# Reading a nanobody interface on Gp34.63

A histidine near the N-terminus of Gp34.63, from Okubovirus, is the landmark of this site. The starting nanobody gathers CDR1 and framework side chains around it and hydrogen-bonds to the strand that carries it. Nearby lie a hydrophobic patch and several basic residues.

Target sequence: MTKHLSNPRLTTADNLRAGELIEFRNGYKEKRGFLWRKKKVVKRSLYRVENIKKEYRSPTVRIHLEDYQTGEQRVVTLACEREMYAFVMEEY

Starting nanobody: QLQLVESGGGLVQAGGSMRLSCAASGTGFIIYNGWHRQAPGKQRELVAKIIFPEISYDDSVKGRFTISRDNTKNTVYLQMNSLKVEDTAVYYCAAIVYGPDDPIYWGQGTQVTVSS

In silico complex, binder last:
């Protein structure tokens, strides 16, 4: 069985749904045309959305995340209008 | 854990077309797919990649080659059109599996030879 990210849903942080996956790409590096010539794809950090909490009239949303690799809980606060891709996990 | 097998290579005349396939088997959460090539006497170079949802190409193949993925068949394709003698190489597929160290897996390679 292999797993893949679905086609993404482009959305904003305040429109995320529980069960969706999001990612934060830290330190991404890429050279033109030469992936392994001293340049590497850096870690994609994937999280499952557990819960979304938005305070009345807040410009930000609190998002409870589970690290997809480790299962550890994390809470982030994002601007409501922050654009991001939301994925679902597909198994085949 | 993950095994990749390329197919579809062979001999083709310049100006022709060819489609390569990379069938994956085993287990893994695949977060990167790529096609790379190595011509005689040259270093292996990236041709096309999917860091889903983003797709990118080496400048030398833009407009001629298309990478695509069919998850129901667990297969990645490279459609190669308007082939040139300079495209002659062994073509390798690669996949990165999500994990602590994001291991990369390679296929065995398939030869593409473009004759004038």
């Amino acid at each position: 069985m292999t797993k893949h990210l679905s086609n993404p849903r482009l959305t904003t942080a305040d429109n995320l749904r529980a069960g969706e996956l999001i990612e934060f790409r830290n330190g991404y590096k890429e050279k033109r045309g030469f992936l392994w010539r001293k340049k590497k794809v850096v870690k994609r950090s994937l999280y499952r959305v557990e819960n979304i909490k938005k305070e009345y009239r807040s410009p930000t949303v609190r998002i409870h995340l589970e690290d997809y690799q480790t299962g550890e809980q994390r809470v982030v606060t994002l601007a409501c209008e922050r654009e991001m891709y939301a994925f679902v996990m597909e198994e085949y | 854990q993950l095994q990749l097998v390329e197919s579809g290579g062979g001999l083709v005349q310049a100006g022709g077309s060819m489609r390569l396939s990379c069938a994956a088997s085993g287990t893994g959460f695949i977060i990167y797919n790529g096609w790379h090539r190595q011509a005689p006497g040259k270093q292996r170079e990236l041709v096309a990649k999917i860091i889903f949802p983003e797709i990118s190409y080496d400048d030398s193949v833009k407009g001629r080659f298309t990478i695509s993925r069919d998850n129901t068949k667990n297969t990645v394709y490279l459609q190669m059109n308007s082939l040139k003698v300079e495209d002659t190489a062994v073509y390798y597929c690669a996949a990165i599996v999500y994990g602590p160290d994001d291991p990369i897996y390679w296929g065995q390679g398939t030869q593409v030879t473009v004759s004038s």

Nothing here is measured: the structures are predicted, and each effect on binding reflects how a computational model rates the interface. Residues are numbered sequentially along each chain, with no antibody scheme.

## 1. G26A

Binder G26, in CDR1, makes a main-chain hydrogen bond with target M1. The alanine mutant ranks lower than the starting design and cannot be placed reliably. The loop may need a backbone shape that comes more easily to glycine.

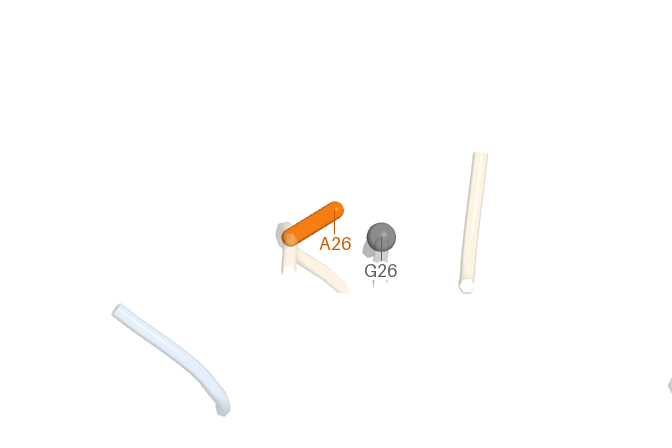
G26A, with the old residue gray and the new one orange; target residues, blue in close-ups, are too distant to appear here. In every panel, a dashed line is a polar contact in that particular model; the text goes by what most predictions agree on, which may be fewer bonds.

## 2. G28Q

Further along CDR1, G28 pairs with the backbone of target K3. With glutamine here, predicted affinity is lower. The pose is uncertain, but such closely paired backbones may leave little room for a side chain.

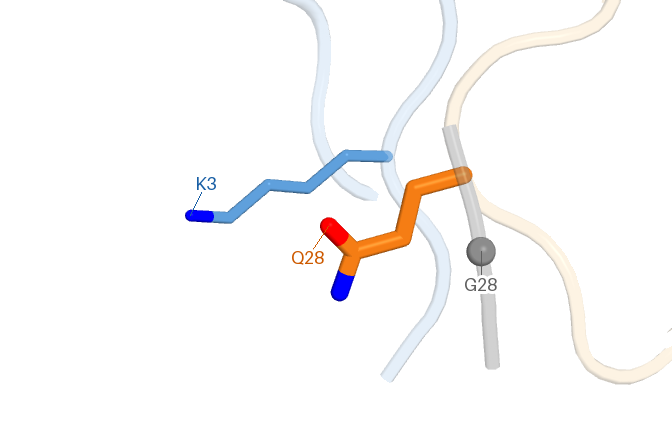
G28Q beside target K3.

## 3. P100Y

CDR3 residue P100 only grazes target Q69. Tyrosine makes a poorer predicted binder, with no dependable pose. So slight a contact does not explain this; perhaps proline helps shape the loop.

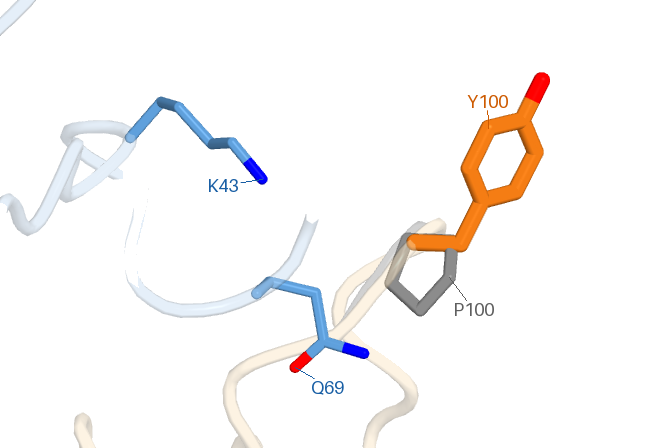
P100Y with target K43 and Q69.

## 4. F29K

F29 of CDR1 nestles among target K3, H4, L5, L46, Y68 and M89. Lysine is computed to be unfavorable, and the binding geometry becomes unclear. A charge is probably costly in this largely hydrophobic pocket.

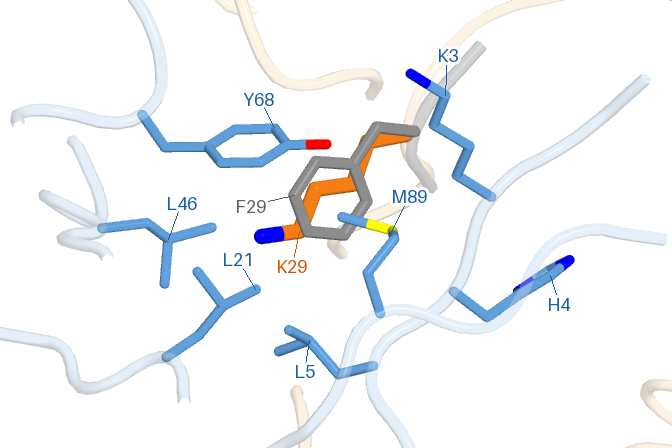
F29K laid onto the earlier pose, among target residues including L5, L46, Y68 and M89.

## 5. D102T

In CDR3, D102 lies against target K43 and forms a salt bridge with it. The threonine mutant ranks worse. Its contacts are uncertain, but a neutral side chain cannot keep the ion pair, which is the likely cost.

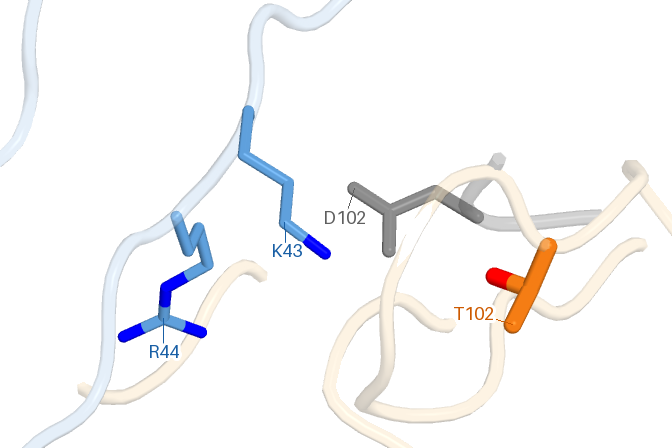
D102T laid onto the earlier pose, near target K43 and R44.

## 6. Y98H

Y98, also in CDR3, rests on target L46, Y68 and Q69 and hydrogen-bonds to the L46 backbone. Predicted affinity is lower with histidine, and no trustworthy pose emerges. The shorter side chain may fail to reach that backbone.

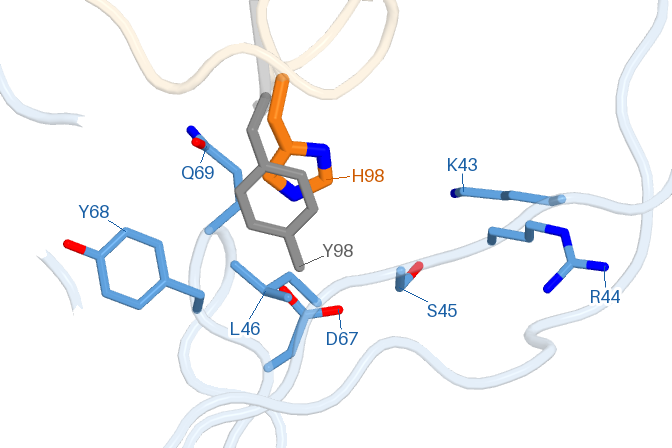
Y98H facing target residues including L46, Y68 and Q69.

## 7. Y32L

CDR1 residue Y32 leans on target L35 and V41. The leucine mutant ranks lower, without a well-defined placement. Leucine is hydrophobic too, so the ring's shape or reach may be what matters.

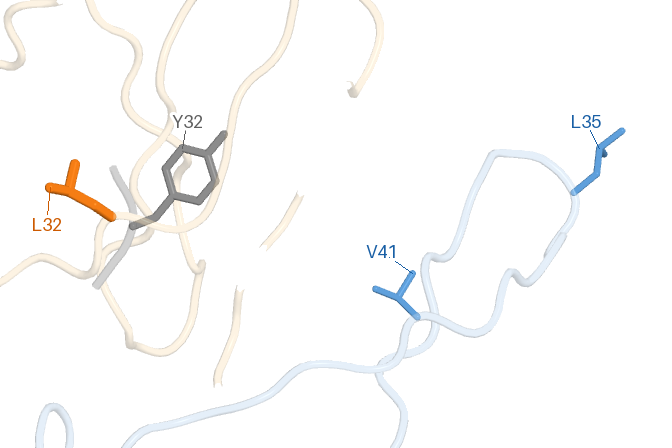
Y32L with target L35 and V41.

## 8. K49R

K49 in CDR2 forms a salt bridge with target E30. Arginine gives a poorer predicted binder whose position is unresolved. The charge is unchanged, so the contacts offer no clear explanation. The starting sequence remains the best design so far.

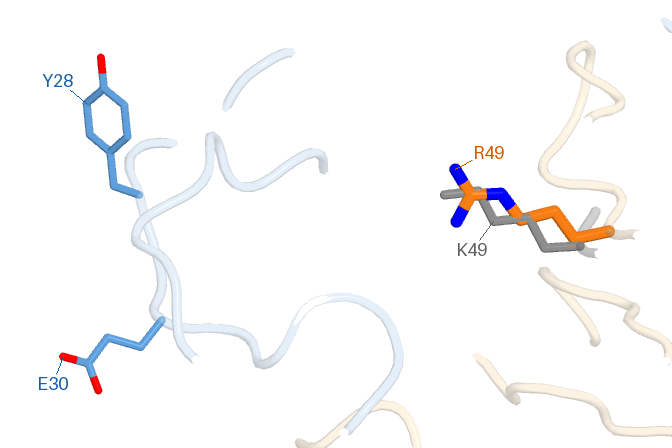
K49R with target Y28 and E30.

## 9. F29I and I51E

Binder F29 occupies the hydrophobic pocket, while I51 in CDR2 touches target V41 and R44 and hydrogen-bonds through its backbone to R25. The double mutant ranks worse and has no reliable pose. Isoleucine may underfill the pocket, but the mutations cannot be judged separately.

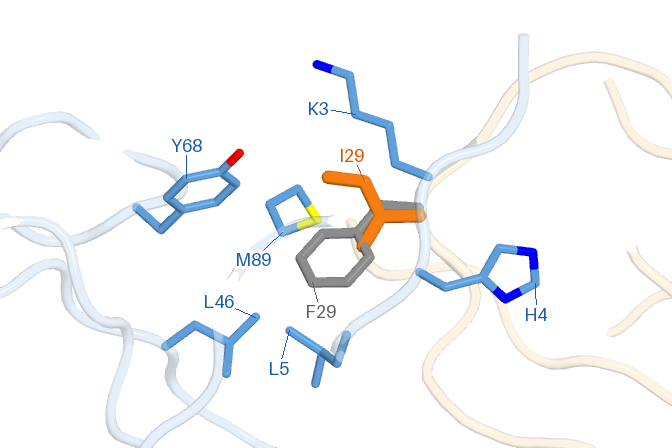
F29I amid target K3, H4, L5, L46, Y68 and M89.

## 10. I51D

This time only I51 changes, giving up its nonpolar contact with target V41 and R44. The mutant ranks better and becomes the best design so far. D51 forms salt bridges with target R25 and R44, suggesting that an acid suits these arginines better than a hydrocarbon does. Binder E54 loses its own bridge to R25, while framework R69 and N71 gain hydrogen bonds to the target's L5 backbone and E90, respectively.

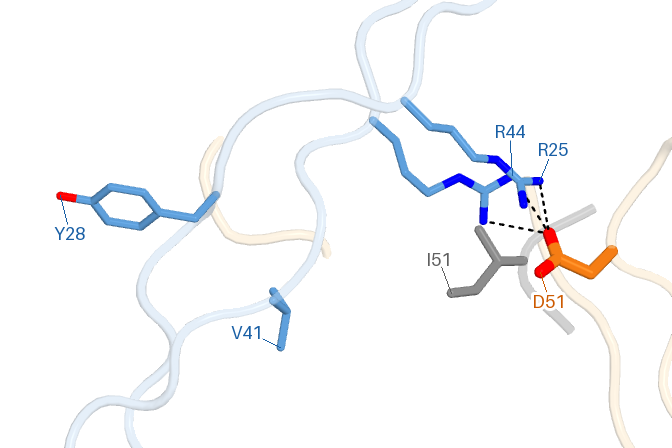
I51D with target R25, Y28, V41 and R44.

## 11. F29Y and F52E

On the D51 design, pocket residue F29 gains a hydroxyl, and glutamate replaces CDR2's F52, which lies against target N7, P8 and F87. Predicted affinity is far lower, and the model cannot settle the complex. Either mutation could be putting a polar group into nonpolar surroundings.

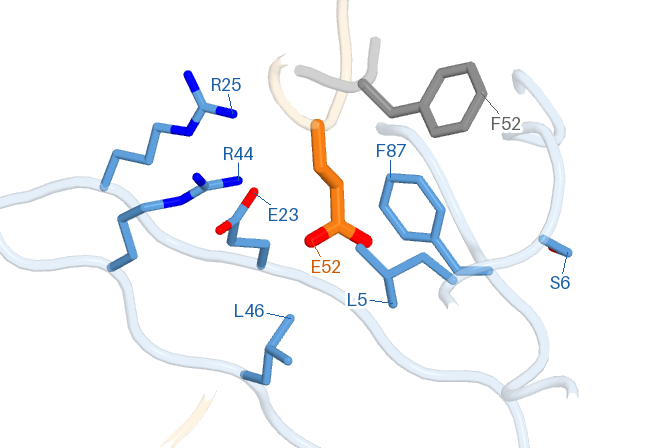
F52E laid onto the earlier pose, near target residues including L5, E23, R44 and F87.

## 12. P53G

P53 in CDR2 sits against target P8 and Y85. Glycine is computed to be favorable and is carried forward with D51. G53 merely brushes P8, but neighboring F52 leaves target N7 and gains contact with L5, E23 and R44. Binder D51 loses its bridge to R25, and I31 its packing against R44. A more flexible loop plausibly lets the F52 ring seat better.

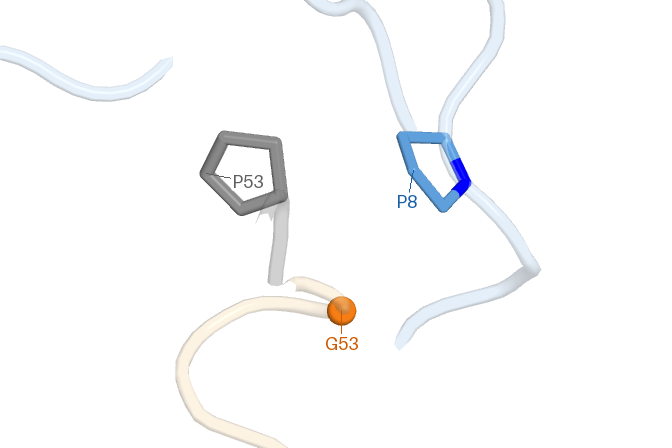
P53G near target P8, with the old binder laid onto the new pose.

## 13. G28D and Y98F

Binder G28 now pairs with the backbone of target M1 and K3, while Y98 contacts S45, L46 and Y68 and bonds to the L46 backbone. This mutant ranks far below the best design so far, with no credible pose. Crowding of the paired backbones, loss of the hydroxyl, or both could be responsible.

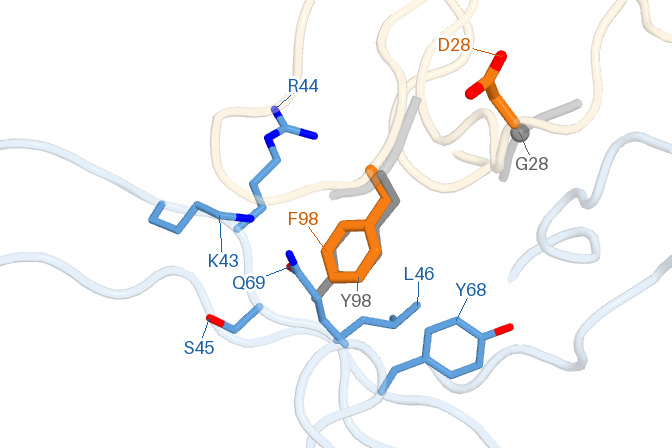
The Y98F and G28D mutant, with target residues including S45, L46 and Y68.

## 14. G26N

Binder G26 still hydrogen-bonds to the backbone of target M1. Asparagine ranks lower. N26 only skims M1 and T2, binder I31 loses contact with target L5, and N71 loses its bond to target E90. As with alanine, the loop seems to prefer glycine's backbone freedom.

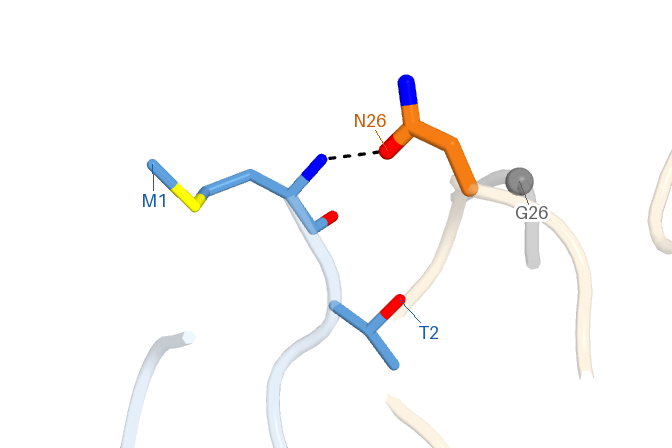
G26N beside target M1 and T2.

## 15. N33Y and D51E

N33 in CDR1 has no consistent target contact, and D51 forms a salt bridge with target R44. The double mutant is a better predicted binder, so both mutations are kept alongside G53. Y33 packs against target H4 and hydrogen-bonds to it, while E51 retains the R44 bridge. Framework N74 trades its hydrogen bonds to target T2 and H4 for packing on H4, and binder G26 and R69 gain bonds to T2 and N7, respectively. The new histidine contact is an attractive explanation, but neither mutation is tested alone.

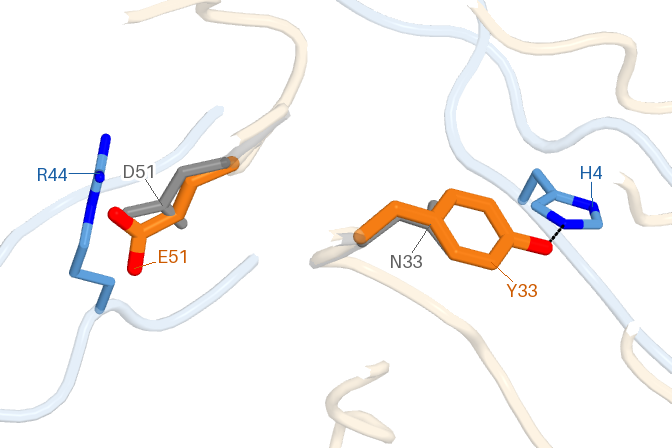
D51E and N33Y with target H4 and R44.

## 16. F29T and Y98D

Binder F29 fills its pocket, which now includes target L21, and Y98 lies along K43, S45, L46 and Y68. Replacing both is computed to be strongly unfavorable and leaves the pose in doubt. Small polar residues probably cannot cover the surface these rings share, though the cost of each is unknown.

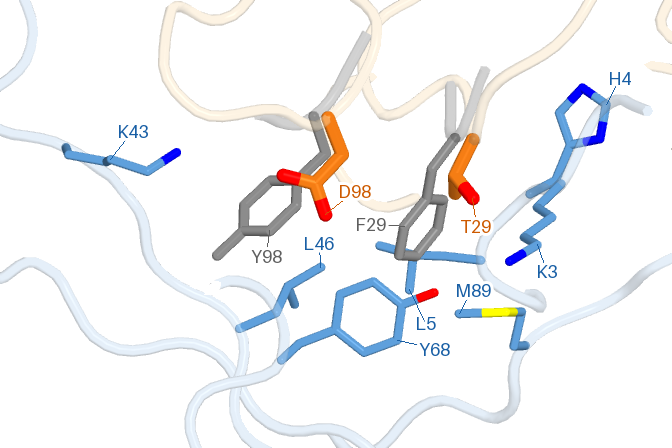
Y98D and F29T laid onto the earlier pose, with target residues including L5, K43, L46 and Y68.

## 17. Y98F

This mutation removes only the hydroxyl through which Y98 bonds to the backbone of target L46. Predicted affinity is far lower. F98 still contacts L46 and Y68 and also touches Q69, but the hydrogen bond is gone, and binder P100 slips off Q69. The hydroxyl appears to anchor CDR3, consistent with every replacement tried at this position.

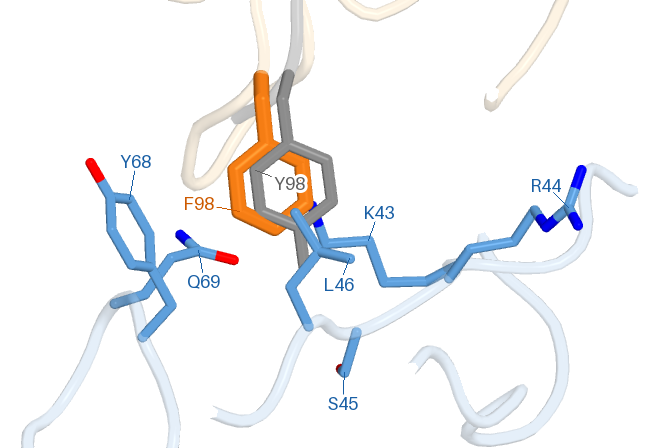
Y98F with target K43, R44, S45, L46, Y68 and Q69.

## What this target wants

The best design overall is mutant 15, which carries N33Y, I51E and P53G relative to the start. It ranks far higher than the start, and its interface is confidently predicted.

Final nanobody: QLQLVESGGGLVQAGGSMRLSCAASGTGFIIYYGWHRQAPGKQRELVAKIEFGEISYDDSVKGRFTISRDNTKNTVYLQMNSLKVEDTAVYYCAAIVYGPDDPIYWGQGTQVTVSS

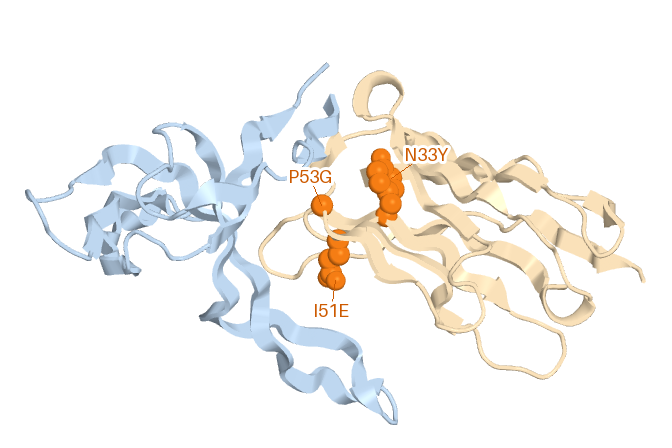
The final complex, with the target pale blue, the binder pale orange and the side chains changed from the start as orange spheres.

The predictions favor a CDR1 that pairs with the target's N-terminal strand, with glycines at 26 and 28 and phenylalanine at 29 in the hydrophobic pocket. In CDR3 they favor tyrosine at 98, with its hydroxyl on the target's L46 backbone, proline at 100, and aspartate at 102 facing target K29 and K43.

In CDR2 they favor an acid at 51 against target R44, and glycine at 53 beside the well-packed F52. Tyrosine at 33 against target H4 also fits, though it is supported only together with E51.

The changes to avoid, on these calculations, are side chains at 26 or 28, a charge in the F29 pocket, a neutral residue at 102 and especially loss of the Y98 hydroxyl. Even the mild-looking Y32L and K49R lower the starting design's predicted affinity.